The DnaJ domain-containing protein from Campylobacter poses a problem of mixed chemistry. Its largely helical site intersperses leucine, isoleucine, methionine and aromatic side chains with glutamates and lysines, so a binder must cover nonpolar surface while leaving nearby charges paired or hydrated. All structures and binding effects described here are computed and would require experiments to confirm.

Target sequence: KLRYEQIYDFNQKNKQENHQKQENKEFKITLEQAYEILQCQINDDFETIKKNYRKLAKEYHYDSLNSKEIPPKLLKIAQEMMRKINLAYEIIKQARGI

Starting minibinder, 82 residues: SESRREELRKARDNLIDIMEYYDEALENGASRSYLQHILNLLIMEFRIFSSFVKGDEDNEEFWEFAERAKKFIERLEEEMKQ

Co-folded model of the target and the binder:
């Protein structure tokens, strides 16, 4: 219920590590991208990752944005964004065996 | 790849739509709280866009747009601090 401090870091370092890229042709979120989307580090504990995911989900959930009178065009954008946020979370869970 | 470029093109268009709406809302006298919600949406969409640009080939077109969008967001963040 507390305010979630969200740090949007646009000065991202180059991620030069050798990471396996998932082989798919349509929704292509790599593990590295999943961590970036959730604003997490690869070595963060899972509770931190879960907390960030829940904060993003609450912030961009359709009901939350709709109640703020966000126009339909932007709501559609947020929907697409929320799909990527959900996928990122699933990718991290899968990589960690959860 | 062409599928990834199409996703980047769509994300770029989305960013432009959010930026234009932010300016419109500001001109119409929207509250700081409302503008902050729009800015948060813009920042998050930009983060996703940036992650995809970094994860692909160097596309000069998208890199240049990313720099302009970043500066736009930084300016808005500064204004919101006032």

Each variant is compared with the parent sequence, the best design up to that point.

## Variant 1: I43Y

Binder Ile43, in helix 2, has no stable contact with the target. Replacing it with tyrosine gives a predicted loss. Tyr43 finds no partner either, but the binder shifts, separating its Leu41 from target Ala78 and its Ile48 from Ile37. The larger ring may disturb how the helix sits.

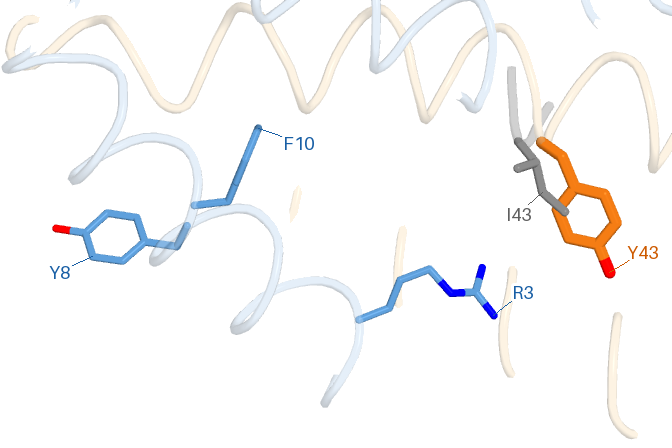
I43Y near target Arg3, Tyr8 and Phe10, with the old side chain gray, the new one orange and target residues blue. These views use one predicted model apiece and draw its polar contacts as dashes; the text goes by what most predictions agree on, which may be fewer bonds.

## Variant 2: S33D

This edit puts a negative charge at binder Ser33, a helix 2 residue outside the interface. Predicted binding is essentially unchanged. Although the binder moves, Asp33 engages nothing on the target, and its charge probably stays hydrated.

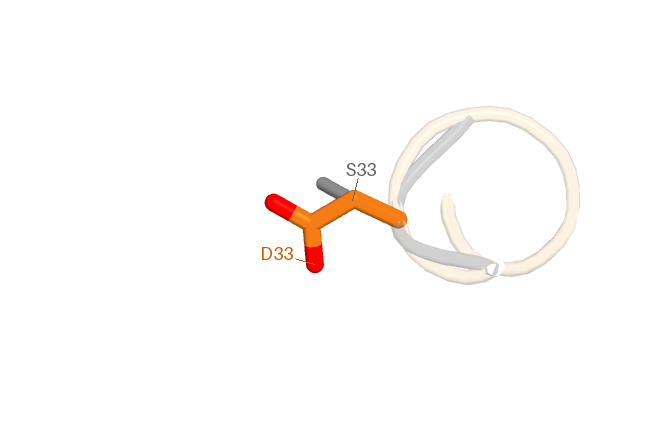
S33D, with the old binder superposed on the new pose and no target residue close enough to draw.

## Variant 3: S51K/I73W

Binder Ser51 in helix 2 lies against target Glu36 and shares a backbone hydrogen bond with Gln33, whereas Ile73 in helix 3 has no regular partner. The pair causes a large predicted loss. No reliable complex emerges, so contacts cannot show which edit is responsible.

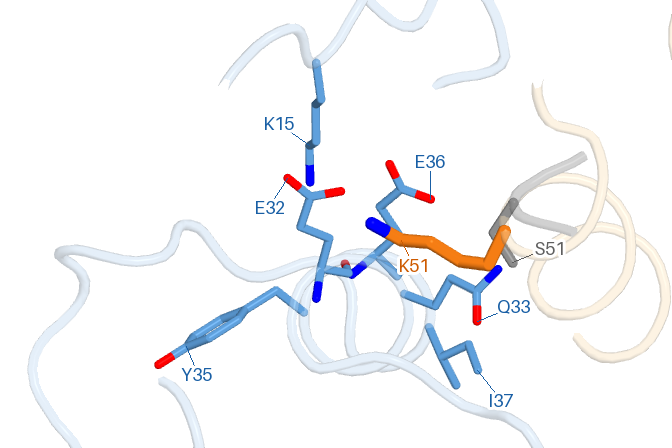
S51K superposed on the earlier pose, near target Gln33, Glu36 and Ile37.

## Variant 4: R4M/R47H

Two binder arginines are replaced: Arg4 in helix 1, which makes no lasting contact, and Arg47 in helix 2, which rests on target Gln39. The result is a predicted gain, and this variant becomes the parent sequence.

In a shifted pose, Met4 meets target Phe27, while His47 keeps Gln39, touches Glu36 and hydrogen-bonds to its backbone. Binder Glu7 also adds packing against Lys84, and Phe52 against Ile37. Flexible, nonpolar methionine suits an aromatic ring, and compact histidine can serve a nearby backbone group. Either or both may account for the gain.

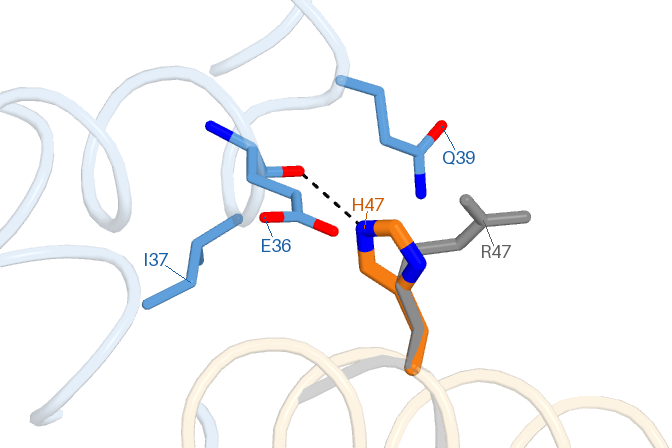
R47H beside target Glu36, Ile37 and Gln39, with the old binder superposed on the new pose.

## Variant 5: N14Q/F72Y

Binder Asn14 in helix 1 touches target Ile77 and hydrogen-bonds to Glu80, while Phe72 in helix 3 is not engaged. The edits bring neither a predicted gain nor a loss. Gln14 preserves both interactions, as a similar amide might, and Tyr72 remains uninvolved. Elsewhere, binder Lys10 gains a salt bridge to Glu80, Glu45 leaves Met81, and Tyr34 trades packing on Ile70 for Glu69.

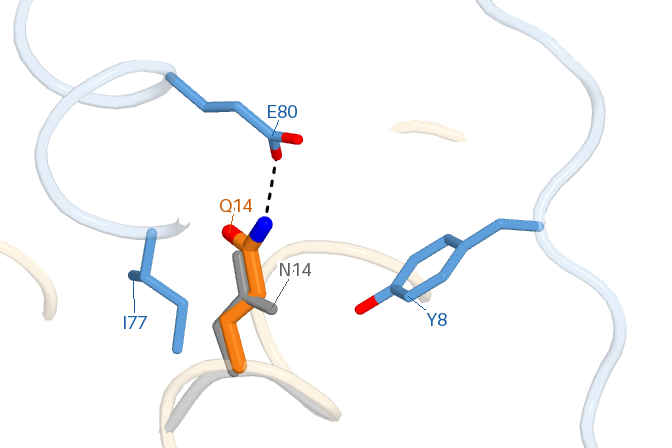
N14Q with target Tyr8, Ile77 and Glu80, the old binder overlaid on the new pose.

## Variant 6: N14I/S51N

Binder Asn14, the partner of target Ile77 and Glu80, becomes nonpolar, and Ser51, next to Glu36, becomes an amide. A large predicted loss follows, and the binder cannot be placed with confidence. Isoleucine cannot supply a side-chain hydrogen bond to Glu80, and asparagine may fit poorly at position 51, but the effects are not separated.

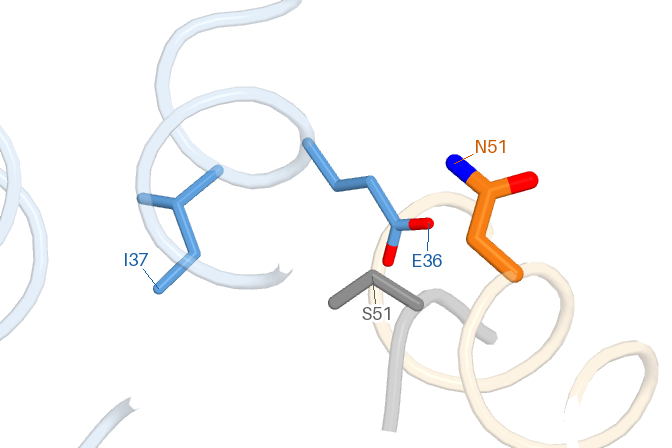
S51N next to target Glu36 and Ile37.

## Variant 7: E20Q/Y21E

In binder helix 1, Glu20 has no persistent partner and Tyr21 covers target Pro71 and Leu74. The prediction stays level with the parent sequence. Glu21 touches the same residues, presumably through its methylene groups, and Gln20 reaches target Tyr4. Binder Arg12 and Ile16 pick up Asn11 and Tyr8, respectively, perhaps offsetting the release of target Glu69 and Ile70 by Tyr34 and of Glu59 by Asn40.

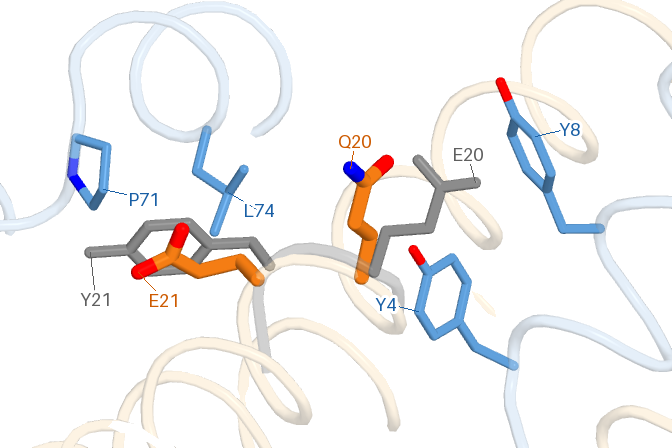
E20Q/Y21E with target Tyr4, Tyr8, Pro71 and Leu74.

## Variant 8: D13G

The edit removes the side chain of binder Asp13, a helix 1 residue without a regular target contact. No appreciable change is predicted. Gly13 only grazes target Asn14, to which binder Arg12 now hydrogen-bonds. Any benefit may be cancelled by like charges, as binder Glu61 nears target Glu17 and binder Arg75 nears Arg3.

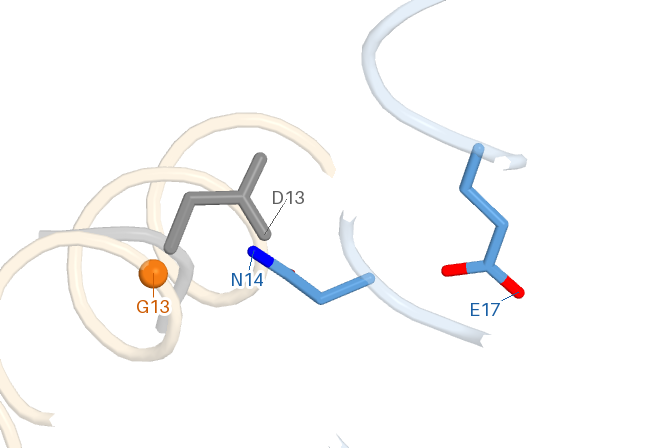
D13G near target Asn14 and Glu17.

## Variant 9: E45F/F72M

Binder Glu45 in helix 2 leans on target Met81, while Phe72 lies off the interface. Together these edits produce a large predicted loss. Phe45 touches both Ile77 and Met81, and Met72 stays unengaged, but binder Tyr34, Asn40 and Phe52 lose contacts with Ile70, Glu59 and Ile37, respectively. A rigid ring near the center may unseat the rest of helix 2, though F72M could contribute.

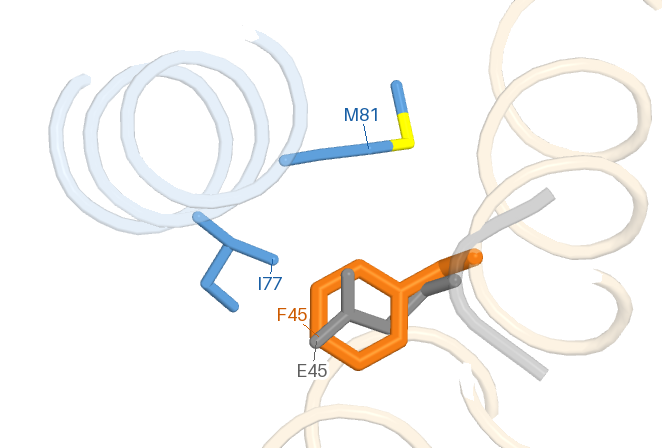
E45F against target Ile77 and Met81.

## Variant 10: D13Y

Binder Asp13, which has no target partner in the parent sequence, now becomes aromatic. The computed effect is negligible. Tyr13 forms no stable contact, and with the glycine result this suggests that the side chain here matters little.

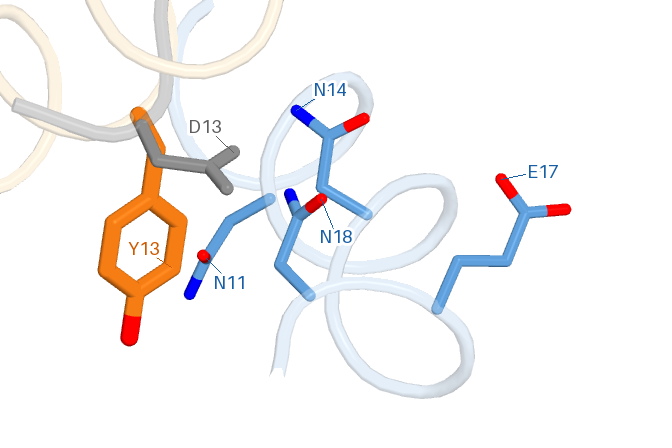
D13Y near target Asn11, Asn14, Glu17 and Asn18.

## Variant 11: I18F/Y34Q

Binder Ile18 in helix 1 contacts target Ile77, and Tyr34 in helix 2 lies on Ile70 while hydrogen-bonding to the Glu69 backbone. The predicted loss is large. Phe18 spreads over Leu74, Ile77 and Met81, while Gln34 only brushes Glu69. Binder Leu41 loses Leu74 and Ala78, and Asn14 loses its bond to Glu80. The new ring plausibly displaces its neighbors, although its effect cannot be separated from that of Y34Q.

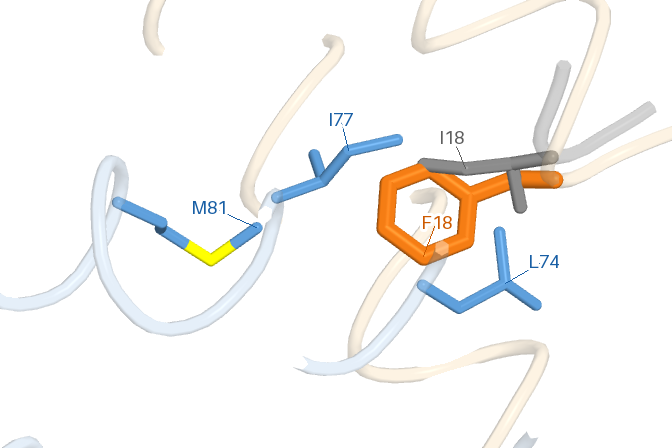
I18F among target Leu74, Ile77 and Met81.

## Variant 12: H37R/F52Q

In binder helix 2, His37 touches target Lys68, and Phe52 nestles among Phe27, Ile29, Gln33, Ile37 and Lys84. Changing both leads to a large predicted loss. Arg37 contacts Lys68 and Ile70 but brings positive charge close to the lysine. Gln52 makes only glancing contact with Phe27, Gln33 and Lys84. Repulsion and the loss of nonpolar burial are both reasonable explanations.

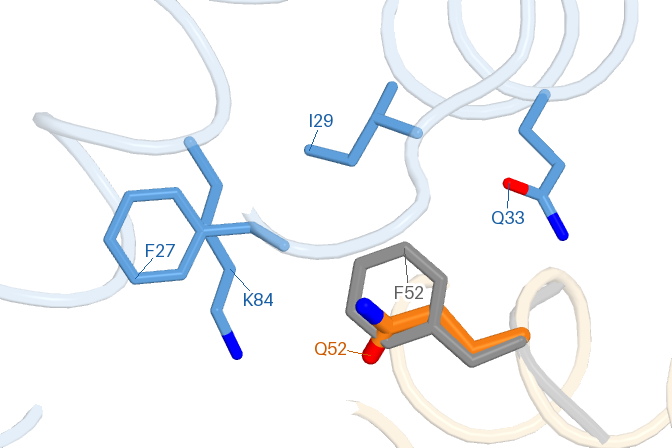
F52Q with target Phe27, Ile29, Gln33 and Lys84, the old binder superposed on the new pose.

## Variant 13: E45M

Methionine replaces binder Glu45, the neighbor of target Met81. Predicted binding holds steady. Met45 reaches Ile77 and Met81, as Phe45 does, and the binder again loses the contacts of Tyr34 with Ile70 and Asn40 with Glu59. Here, however, Phe52 retains Ile37 and Tyr34 settles against Glu69. A flexible chain may be easier to accommodate than a ring.

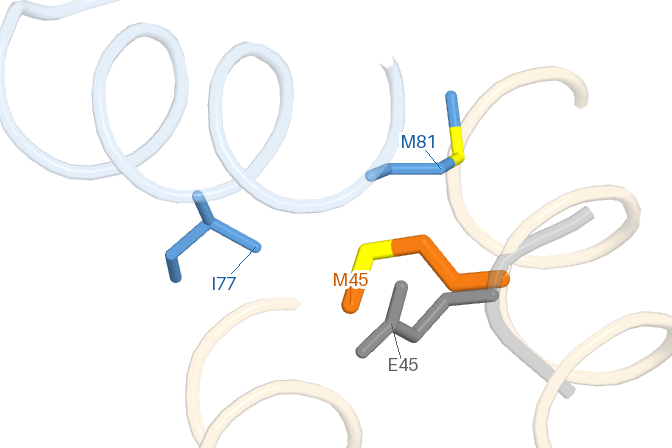
E45M against target Ile77 and Met81.

## Variant 14: F72T

Binder Phe72, which does not engage the target, is cut back to threonine. There is no clear predicted gain or loss, and Thr72 also lacks a partner. This tolerance points toward E45F as the likelier cause of the loss in variant 9.

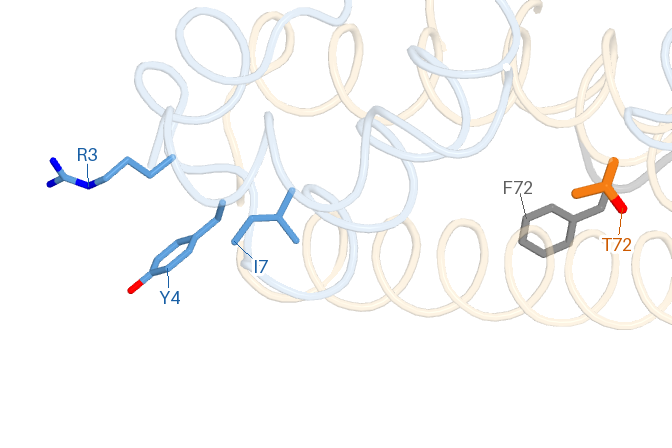
F72T near target Arg3, Tyr4 and Ile7.

## Variant 15: R12M/Y34W

Binder Arg12 in helix 1 has no consistent contact, whereas Tyr34 engages target Ile70 and the Glu69 backbone. This combination registers a predicted loss. Met12 remains free, Trp34 lies against Lys68 and Ile70 without the hydrogen bond, and binder Glu7 stops packing against Lys84. The missing bond is an incomplete explanation, since variant 7 loses it without a net penalty.

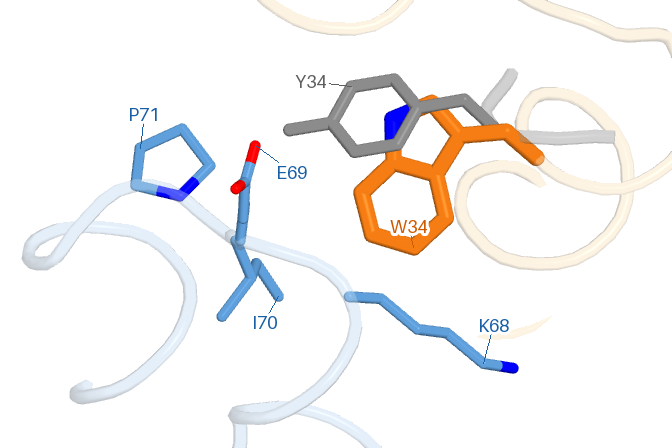
Y34W beside target Lys68, Glu69, Ile70 and Pro71.

## Variant 16: S51I

Binder Ser51, which touches target Glu36, becomes isoleucine. The edit yields a predicted gain and is carried into the parent sequence.

Ile51 spans target Gln33, Glu36 and Ile37. Binder Lys10 gains a salt bridge to Glu80, while His47 gives up packing on Glu36, and Ile48 on Ile37 and Met81. A branched hydrocarbon probably covers Ile37 and the aliphatic parts of its neighbors better than serine does. The losses with lysine and asparagine fit this reading, although each includes a second edit.

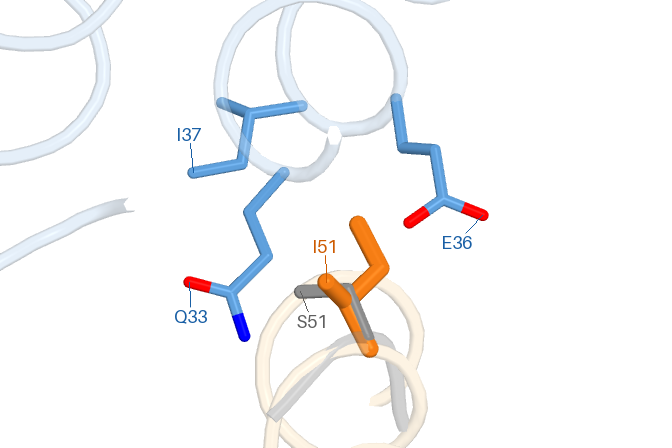
S51I against target Gln33, Glu36 and Ile37.

## Variant 17: E6D

This edit shortens binder Glu6, a helix 1 residue with no lasting target contact. The variant is predicted to match the parent sequence. Asp6 keeps the charge and likewise has no partner, which probably explains the indifference.

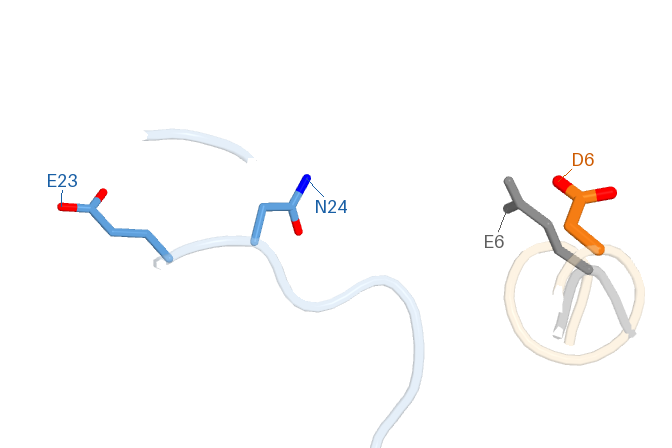
E6D near target Glu23 and Asn24.

## Variant 18: Y21E/E79L

Binder Tyr21 rests on target Pro71 and Leu74, and Glu79 in helix 3 is outside the interface. Predicted binding remains about the same. Glu21 keeps both contacts, Leu79 makes none, and the binder shifts, with Tyr34 losing its bond to the Glu69 backbone. As in variant 7, position 21 appears not to need a ring.

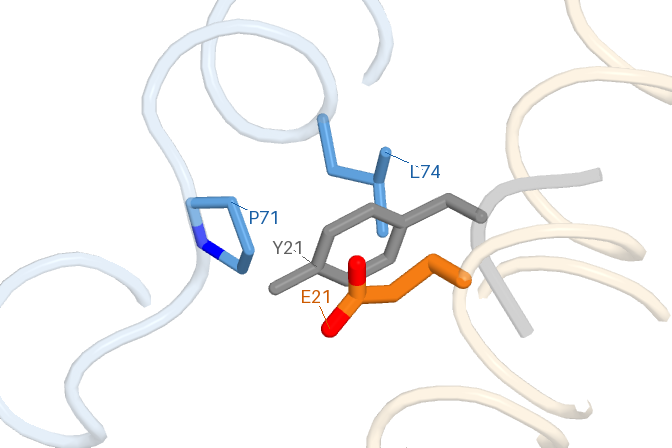
Y21E with target Pro71 and Leu74.

## The resulting design and the target's preferences

The best design overall is variant 16, which carries R4M/R47H/S51I. It shows a predicted gain over the starting minibinder, and its interface is modelled with confidence.

Final sequence: SESMREELRKARDNLIDIMEYYDEALENGASRSYLQHILNLLIMEFHIFSIFVKGDEDNEEFWEFAERAKKFIERLEEEMKQ

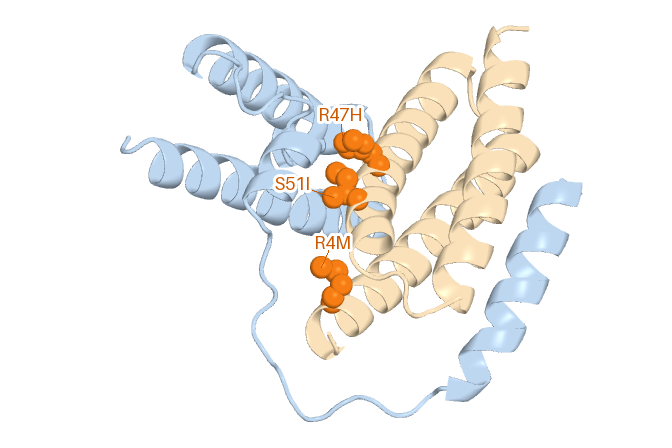
The final complex, with the target pale blue, the binder pale orange and side chains that differ from the start as orange spheres.

The predictions favor a nonpolar face on binder helix 2. Leu41 and Met44 cover the target surface around Tyr60 and Met81, while branched Ile51 and aromatic Phe52 cover the region around Gln33, Ile37 and Phe27. Binder Met4 on Phe27 and His47 at the Glu36 backbone are favored as a pair.

Polar groups border this face. Binder Glu7, Lys10, Asp17 and Lys54 form modelled salt bridges with target Lys84, Glu80, Lys73 and Glu36, respectively, although these positions, like 41 and 44, are untested by edits. The predictions also support keeping an amide at binder position 14 and tyrosine at 34, whereas positions 6, 13, 21, 33 and 72 tolerate change.

The predictions disfavor tyrosine at binder position 43. On the less direct evidence of paired edits, they also argue against aromatic bulk at 18 or 45, larger polar residues at 51, a polar replacement at 52, and positive charge at 37 beside target Lys68. A larger side chain that touches more of the target can still cost its neighbors their contacts.